Our target today is an AsnC family transcriptional regulator from Robiginitomaculum, a member of a family of DNA-binding proteins that control gene expression.

Target sequence: MSAALDKLDVKILDVIQHDASLNSKSIGERVGLSSSPCYRRIKRMEDDGIVEQRVARLSRRDLGFRFGAFVEIKLKQPNYNNIIMFELAMLALPEVLLCRGVSGDVDFILHVVTLELSQFDVFLHSNILSMDIVSGVSSRVIVRCTKDSVVLPLKYIDV

The site has two parts. One is a greasy helical face: Ile84, Met85, Leu88, Ala89, Leu91 and Ala92, with the more polar Tyr80, Asn81 and Glu87 around it. The other is a polar stretch running from Asp47 and Asp48 through Gly49 to Glu52 and Gln53.

The binder is an 80-residue helical minibinder.

Starting binder sequence: SRRARETALLEEAARRLLRLYRLIGKKPSSKKRREAEERFDNLLKQFANLVEAVEENPRGVEAKLRKFEAEIDKEAKRVR

In silico complex, binder last:
Amino acid sequence: MSAALDKLDVKILDVIQHDASLNSKSIGERVGLSSSPCYRRIKRMEDDGIVEQRVARLSRRDLGFRFGAFVEIKLKQPNYNNIIMFELAMLALPEVLLCRGVSGDVDFILHVVTLELSQFDVFLHSNILSMDIVSGVSSRVIVRCTKDSVVLPLKYIDV
Amino acid sequence: SRRARETALLEEAARRLLRLYRLIGKKPSSKKRREAEERFDNLLKQFANLVEAVEENPRGVEAKLRKFEAEIDKEAKRVR
Repeated sequence: MSAALDKLDVKILDVIQHDASLNSKSIGERVGLSSSPCYRRIKRMEDDGIVEQRVARLSRRDLGFRFGAFVEIKLKQPNYNNIIMFELAMLALPEVLLCRGVSGDVDFILHVVTLELSQFDVFLHSNILSMDIVSGVSSRVIVRCTKDSVVLPLKYIDV
Repeated sequence: SRRARETALLEEAARRLLRLYRLIGKKPSSKKRREAEERFDNLLKQFANLVEAVEENPRGVEAKLRKFEAEIDKEAKRVR
């Protein structure tokens, strides 16, 4: 671990990752610190990059994003330029929530969300299938979302 | 948050680079087009380095990202 974390730091991180809206006083009460030392620990971890961001998670369902798919991508030639061009294109597309380079038979896996199936079809044809560097596209429609967590299992960190 | 701002800057840079790529591709084949393609390749390498730096640099790279966006804009004006 490049940053020197202690057990209290890990307890603070566990609280924050479940509810980032809590102030330093409330976090301190949960981990056994007063407000000032709790704030300083949080600030240090933010400055060190351990706490990357604080953002709200929105309900896709309640906002009408009813269609989701994992999309497998095979590039014609997965050389450096083609990989970067594909990543650049995915970074530009707000429908793409995740773009992961993977090992195996395909080169990338995307997580794509749209309001409905017809929008997903248009998305694929306009943005993915139109790319000269892409040789294969396979969509896996998400039919059930049992778990979608950003919570890290902090108990495995050796501090 | 720094990470959120840097991610947004990367996404904006990616959109600008993609527009530049398409603009260059619409030009007829010429020495000027080939020179623009070479400069674009250098921008693409810079972009790849910035993607890596956002993920790996705990102190952030926001100033570099803003400079890079300006560089893309200058190139887009040159190509037009």

In the starting model, binder helix 1 lays Ala14, Leu17, Leu18 and Tyr21 on the greasy face, while Arg3 pairs with target Glu52. Helix 2 adds Phe40, Leu44, Phe47 and Ala48. The structures and the outcomes alike are computed estimates; none of this has been measured in a laboratory.

Each variant is built on the best design so far. As we go, try to guess each result before I give it.

## Variant 1: L44M

We begin in the middle of binder helix 2, where Leu44 sits against target Ile84 and Met85. The swap trades one greasy side chain for another, longer and unbranched.

It is predicted to diminish binding severely, so the starting design stays. The model no longer places the binder with any confidence, so there are no new contacts to read. Perhaps this spot needs leucine's compact, branched shape, but the contacts can't confirm that.

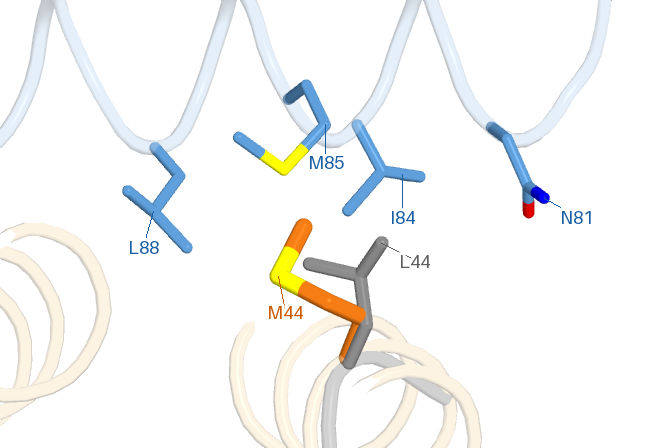
Close-up of L44M laid onto the earlier design's pose, with the old side chain gray, the new one orange, and target residues including Ile84 and Met85 blue. Throughout, dashed lines are the polar contacts of just the one model drawn; the text goes by what most predictions agree on, which may be fewer bonds.

## Variant 2: A4Q

Ala4 lies near the start of binder helix 1 and only grazes target Gln53. The swap puts in a longer, polar side chain.

The calculation calls this one neutral, and we don't carry it forward. Gln4 does now rest against Gln53. A likely reading is that one more polar contact at the rim, partly open to water, adds little.

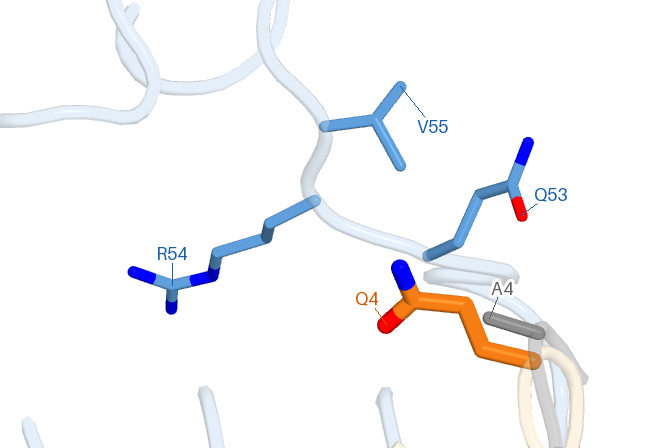
Close-up of A4Q near target Gln53, Arg54 and Val55.

## Variant 3: R15D/F40L

Two swaps come together here. On helix 1, Arg15 lies against target Ala92, and R15D reverses its charge. On helix 2, Phe40 covers target Met85, and F40L replaces the aromatic ring with a smaller side chain.

The pair is strongly disfavored by the calculation, and the best design so far is unchanged. Again the model settles on no reliable placement. Losing the broad ring over Met85 may contribute, but we can't divide the blame between the two swaps.

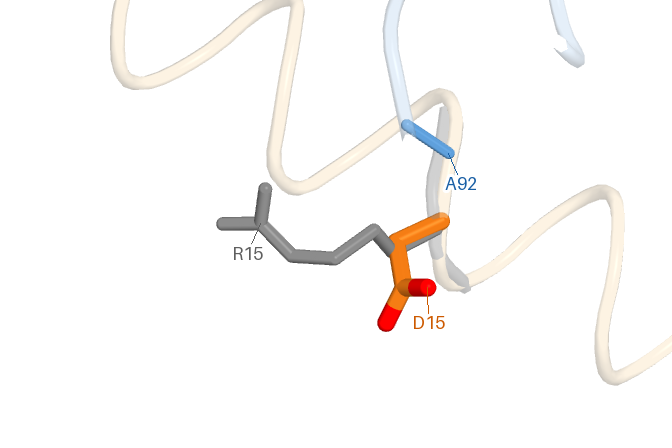
Close-up of R15D laid onto the earlier design's pose, near target Ala92.

## Variant 4: R2E

Arg2, at the very start of helix 1, comes only marginally close to target Asp47. The swap turns a positive side chain negative, beside an acidic residue.

You might expect repulsion, yet binding is predicted to stay about the same. The swap is not kept. Glu2 makes no lasting contact with the target, so its charge probably sits too far out to matter much.

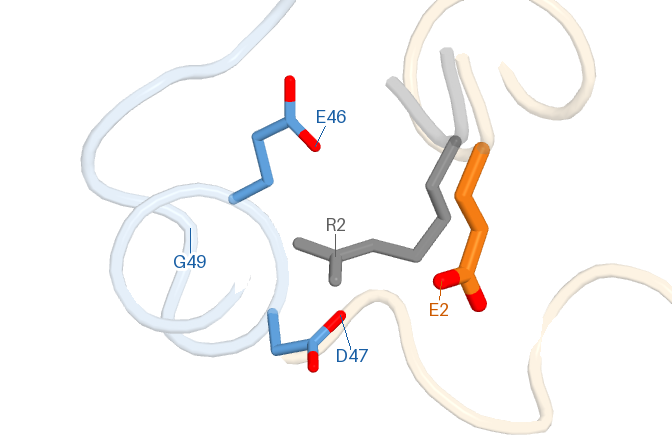
Close-up of R2E near target Glu46, Asp47 and Gly49.

## Variant 5: T7K/L18Y

Both swaps are on helix 1. Thr7 has no stable contact with the target, and T7K gives it a long, positive side chain. Leu18 packs against target Leu88, and L18Y gives it a larger aromatic one.

This variant is far superior by the score and becomes the best design so far. Lys7 forms a salt bridge with target Glu52, while Tyr18 spreads over Met85, Leu88, Ala89 and Ala92. Nearby, Arg2 gains a hydrogen bond to the backbone of Asp47, and Ala4 gains a backbone-to-backbone one with Glu52. Opposite charges and a wider greasy contact both plausibly help, though the pair doesn't tell us which matters more.

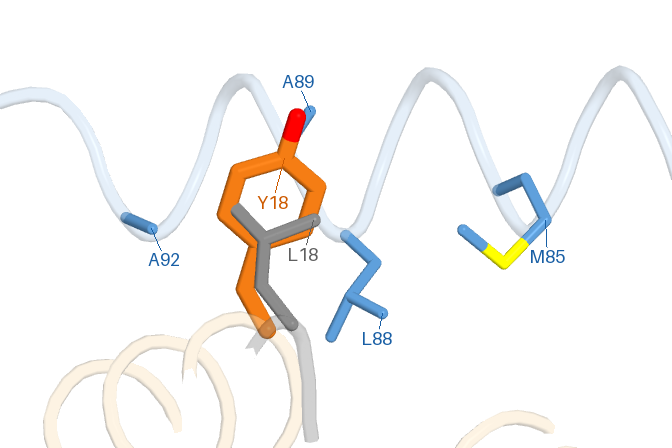
Close-up of L18Y near target Met85, Leu88, Ala89 and Ala92.

## Variant 6: V51L

Binder Val51, further along helix 2, has no settled contact with the target. The swap makes the side chain slightly longer and keeps it greasy.

It is predicted to strengthen binding, a plain gain, and Leu51 is carried forward. The new side chain reaches target Glu87, and neighboring Ala48 now touches Tyr80. The extra length probably lets this position take part in the interface.

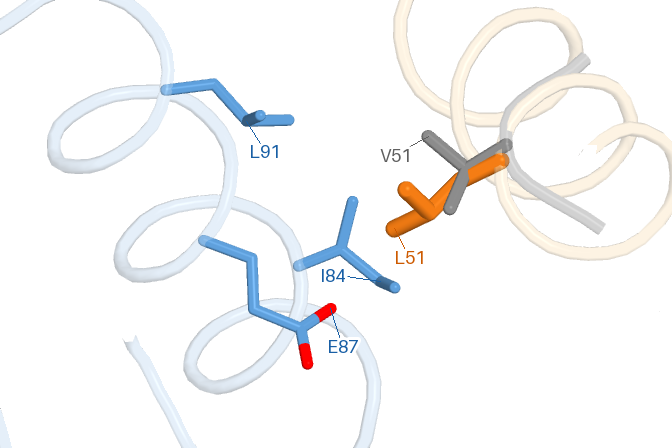
Close-up of V51L near target Ile84, Glu87 and Leu91.

## Variant 7: R2H

Back to Arg2, whose side chain now hydrogen-bonds to the backbone of target Asp47 and Asp48. Histidine is shorter and less reliably charged.

The swap is predicted to be neutral, and Arg2 stays. His2 merely brushes Asp47, and Ala4 and Asn57 each lose a hydrogen bond to the target as well. So much lost for so little change suggests that these polar contacts at the edge are worth little in the calculation.

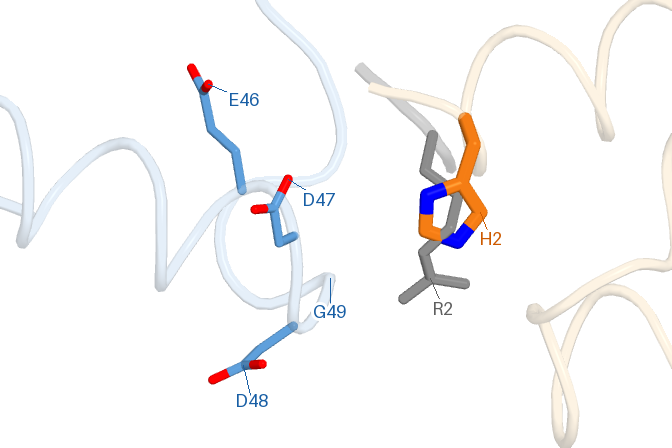
Close-up of R2H near target Glu46, Asp47, Asp48 and Gly49.

## Variant 8: Y18F/N57R

Tyr18 rests on target Met85, Leu88 and Ala89; Y18F removes only its hydroxyl. In a binder loop, the side chain of Asn57 hydrogen-bonds to the backbone of Asp48; N57R makes it longer and positive.

Together they are predicted to weaken binding, and neither is kept. Phe18 still covers Met85 and Ala89 and touches Ala92, but loses Leu88. Arg57 keeps the hydrogen bond and adds contact with Gly49. Ala4, however, loses its backbone hydrogen bond to Glu52. The missing hydroxyl may matter, but the pairing leaves that open.

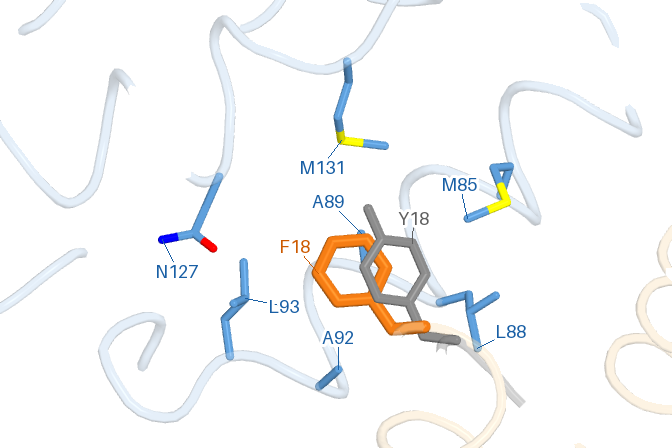
Close-up of Y18F near target Met85, Leu88, Ala89 and Ala92.

## Variant 9: R3K

Arg3 is busy: it forms a salt bridge with target Glu52, packs against Glu52 and Gly49, and hydrogen-bonds to the backbone of Gly49. Lysine keeps the positive charge on a slimmer side chain.

By the calculation, this swap makes next to no difference, so Arg3 remains. Lys3 holds the salt bridge but gives up Gly49. Keeping the charge opposite Glu52 may be enough to offset that loss.

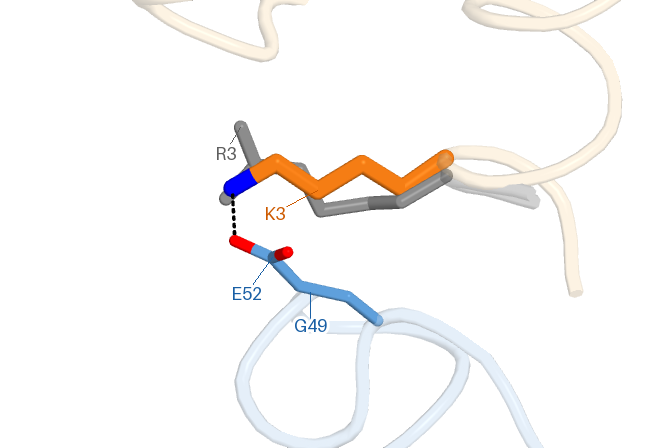
Close-up of R3K near target Gly49 and Glu52.

## Variant 10: Y18L/A48G

Y18L brings leucine back where Tyr18 covers Met85, Leu88 and Ala89. On helix 2, A48G strips the small side chain that Ala48 sets against target Tyr80 and Ile84.

The pair is predicted to be neutral and is not carried forward. Leu18 keeps Leu88 and Ala89, while Gly48 just skims its old partners. Ala14 picks up Leu88, and Leu44 picks up Asn81. Those gains may balance the losses. It also means we shouldn't credit Tyr18 with all of the earlier jump.

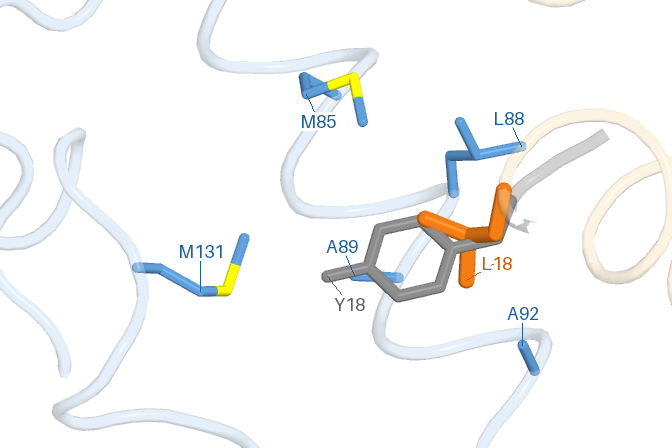
Close-up of Y18L near target Met85, Leu88, Ala89, Ala92 and Met131.

## Variant 11: L51F

Leu51 of the binder lies against target Glu87. The swap makes it larger again, this time with an aromatic ring.

It is inferior by the score, and Leu51 stays. Phe51 turns up against Leu91 instead of Glu87. Greasy meets greasy there, so the contact alone doesn't explain the drop. With valine, leucine and phenylalanine all tried, a middling size seems to suit this position best.

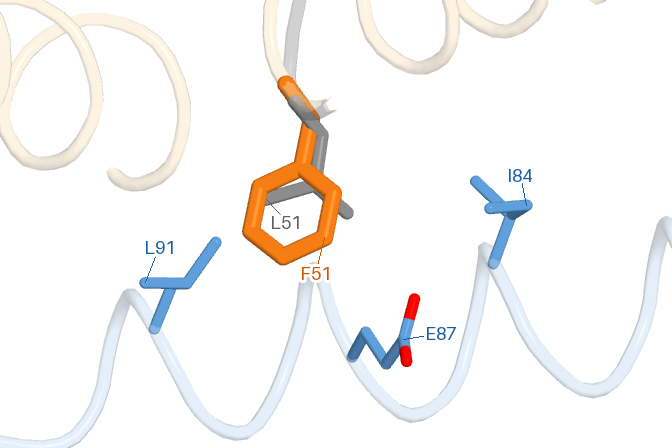
Close-up of L51F near target Ile84, Glu87 and Leu91.

## Variant 12: F40I/N57Y

F40I takes the aromatic ring off target Met85 and leaves a smaller, branched side chain. N57Y replaces the loop asparagine that hydrogen-bonds to the backbone of Asp48.

The calculation disfavors the pair, and the best design so far stands. Neither new residue holds a steady contact with the target. Tyr21 gains Leu88, but Arg2 and Ala4 lose hydrogen bonds. Isoleucine is probably too small to replace the ring over Met85, though N57Y may share the cost.

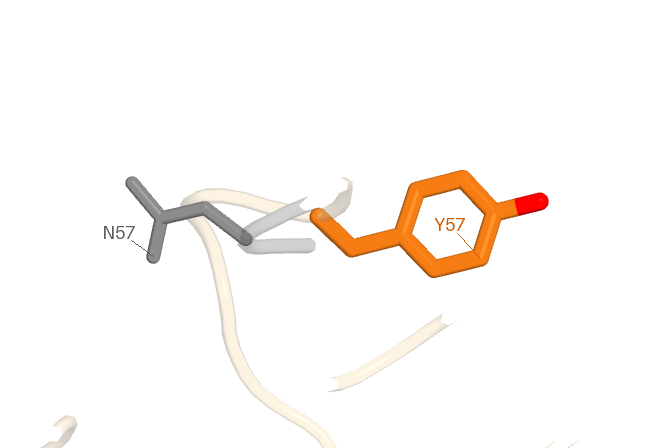
Close-up of N57Y, the old binder laid onto the new pose, with no target residue close enough to be drawn.

## Variant 13: A48M

Ala48 sits against target Tyr80 and Ile84. Methionine is also greasy, but far bulkier.

This swap is predicted to be strongly deleterious, and Ala48 is kept. Met48 touches the same two residues, yet at the far end of the interface Arg2 loses its hydrogen bonds and Arg3 its packing on Glu52. Bulk at this point probably pushes the binder out of its preferred seat.

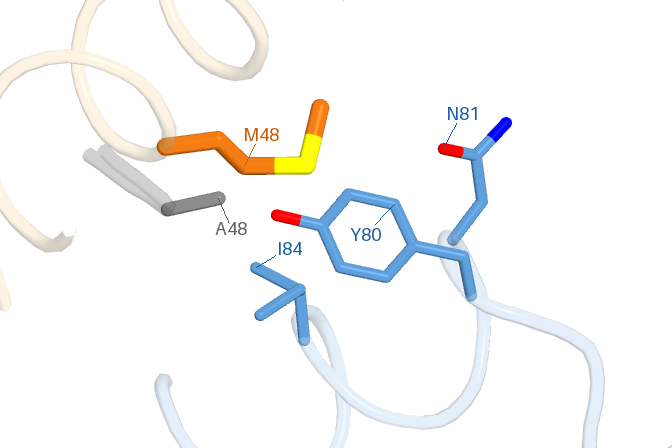
Close-up of A48M near target Tyr80, Asn81 and Ile84.

## Variant 14: R3I/A48G

R3I replaces the charged partner of target Glu52 with a greasy side chain. A48G again trims the small contact with Tyr80 and Ile84.

Binding is predicted to hold about level, and neither swap is adopted. Ile3 still packs against Gly49 and Glu52, but the salt bridge is gone. Lys7 also pairs with Glu52 in this background, which may soften the loss.

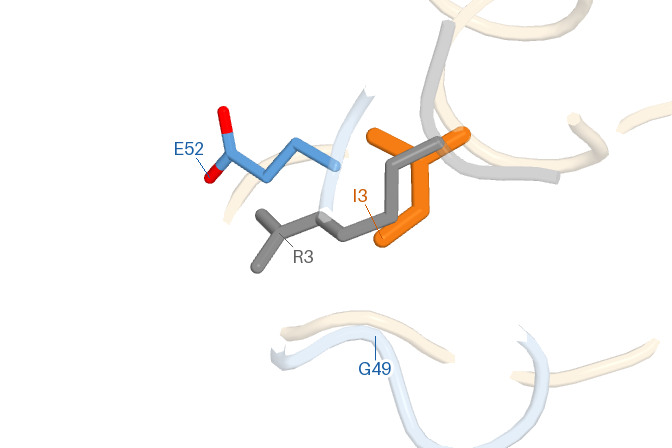
Close-up of R3I near target Gly49 and Glu52.

## Variant 15: A4V/Y21F

The backbone of Ala4 hydrogen-bonds to that of target Glu52, and its side chain rests on Gln53; A4V adds bulk. Tyr21 covers Met85; Y21F removes its hydroxyl.

The pair is predicted to be deleterious, a plain loss, and is set aside. Val4 keeps Gln53 and Phe21 keeps Met85, but the hydrogen bonds to the target from Ser1, Arg2 and Ala4 disappear. The added bulk of valine may disturb this end of the helix, though Y21F could also contribute.

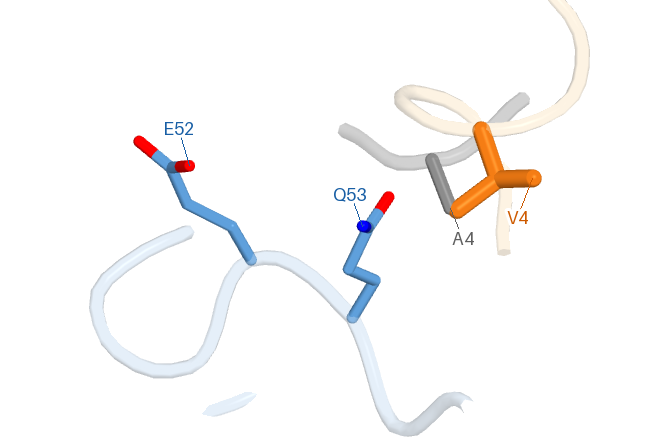
Close-up of A4V near target Glu52 and Gln53.

## Variant 16: L17F/P58R

Leu17, on helix 1, packs against target Leu88; L17F offers a larger, aromatic side chain. Pro58, in a loop, has no steady contact with the target; P58R makes it long and positive.

This variant is favored by the calculation, a plain gain, and both swaps are carried forward. Phe17 stays on Leu88, and Leu10 now reaches Leu91. Arg58 still finds no stable partner, and neighboring Arg59 loses its salt bridge with Asp48. The larger greasy surface of Phe17 is the likelier source of the gain, but the swaps weren't separated.

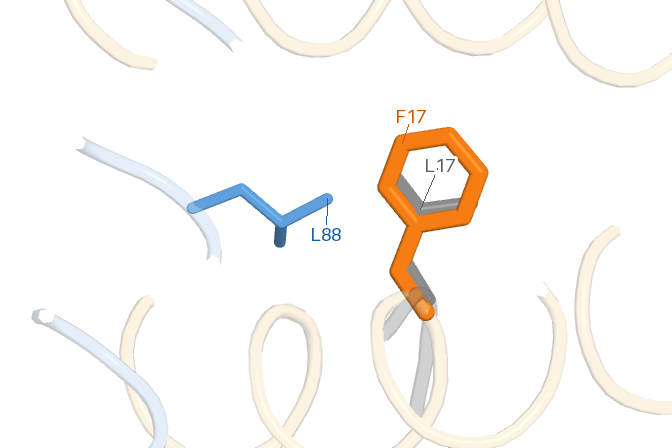
Close-up of L17F near target Leu88.

## Variant 17: R3E/L44Q

R3E puts a negative charge where Arg3 pairs with target Glu52. L44Q puts a polar side chain where Leu44 packs against Asn81, Ile84 and Met85.

The pair is predicted to diminish binding drastically, and the best design so far holds. No dependable placement emerges. Like charges at Glu52 and a polar group on a greasy patch would both be expected to hurt, but we can't say how much each does.

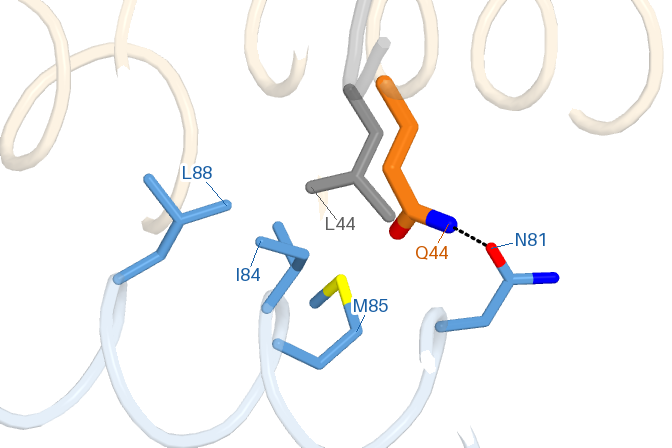
Close-up of L44Q near target Asn81, Ile84, Met85 and Leu88.

## The final design

The overall best is therefore the variant 16 design: the starting binder plus T7K, L18Y, V51L, L17F and P58R. It is predicted to bind far better than the start, with a confidently modelled interface.

Final binder sequence: SRRAREKALLEEAARRFYRLYRLIGKKPSSKKRREAEERFDNLLKQFANLLEAVEENRRGVEAKLRKFEAEIDKEAKRVR

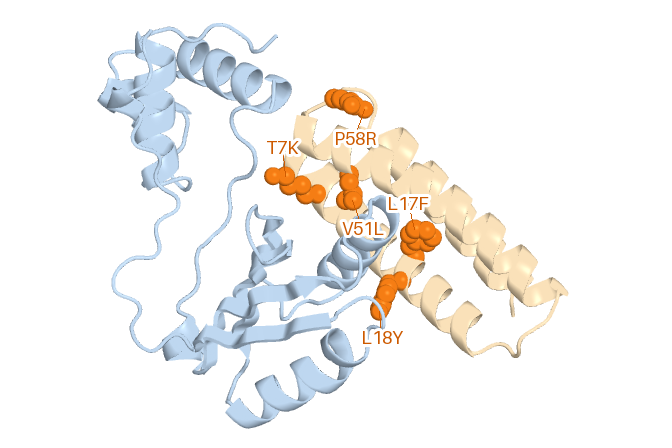
The whole final complex, target pale blue and binder pale orange, with the side chains that differ from the start as orange spheres.

## What this target wants from a binder

The predictions favor a greasy core on the helical face. Leu44 is the most sensitive position there: methionine alone is heavily penalized, and glutamine fails alongside R3E. Keep Phe40 over Met85, since both smaller replacements lose, though each had a partner swap. Phe17 suits Leu88. At position 18, a large greasy or aromatic side chain fits, but leucine with A48G does as well as tyrosine.

Size matters on helix 2. Position 48 should stay small, and position 51 favors leucine over valine or phenylalanine.

At the polar end, a positive Lys7 facing Glu52 looks useful, though it arrived with L18Y. Position 3 accepts lysine, and isoleucine alongside A48G; glutamate is best avoided, with the doubt that it was tried only with L44Q. Position 2 is forgiving. Position 4 tolerates glutamine, while valine came with a loss shared with Y21F.

Above all, the predictions favor settling the greasy core first. Extra polar contacts at the rim often change little.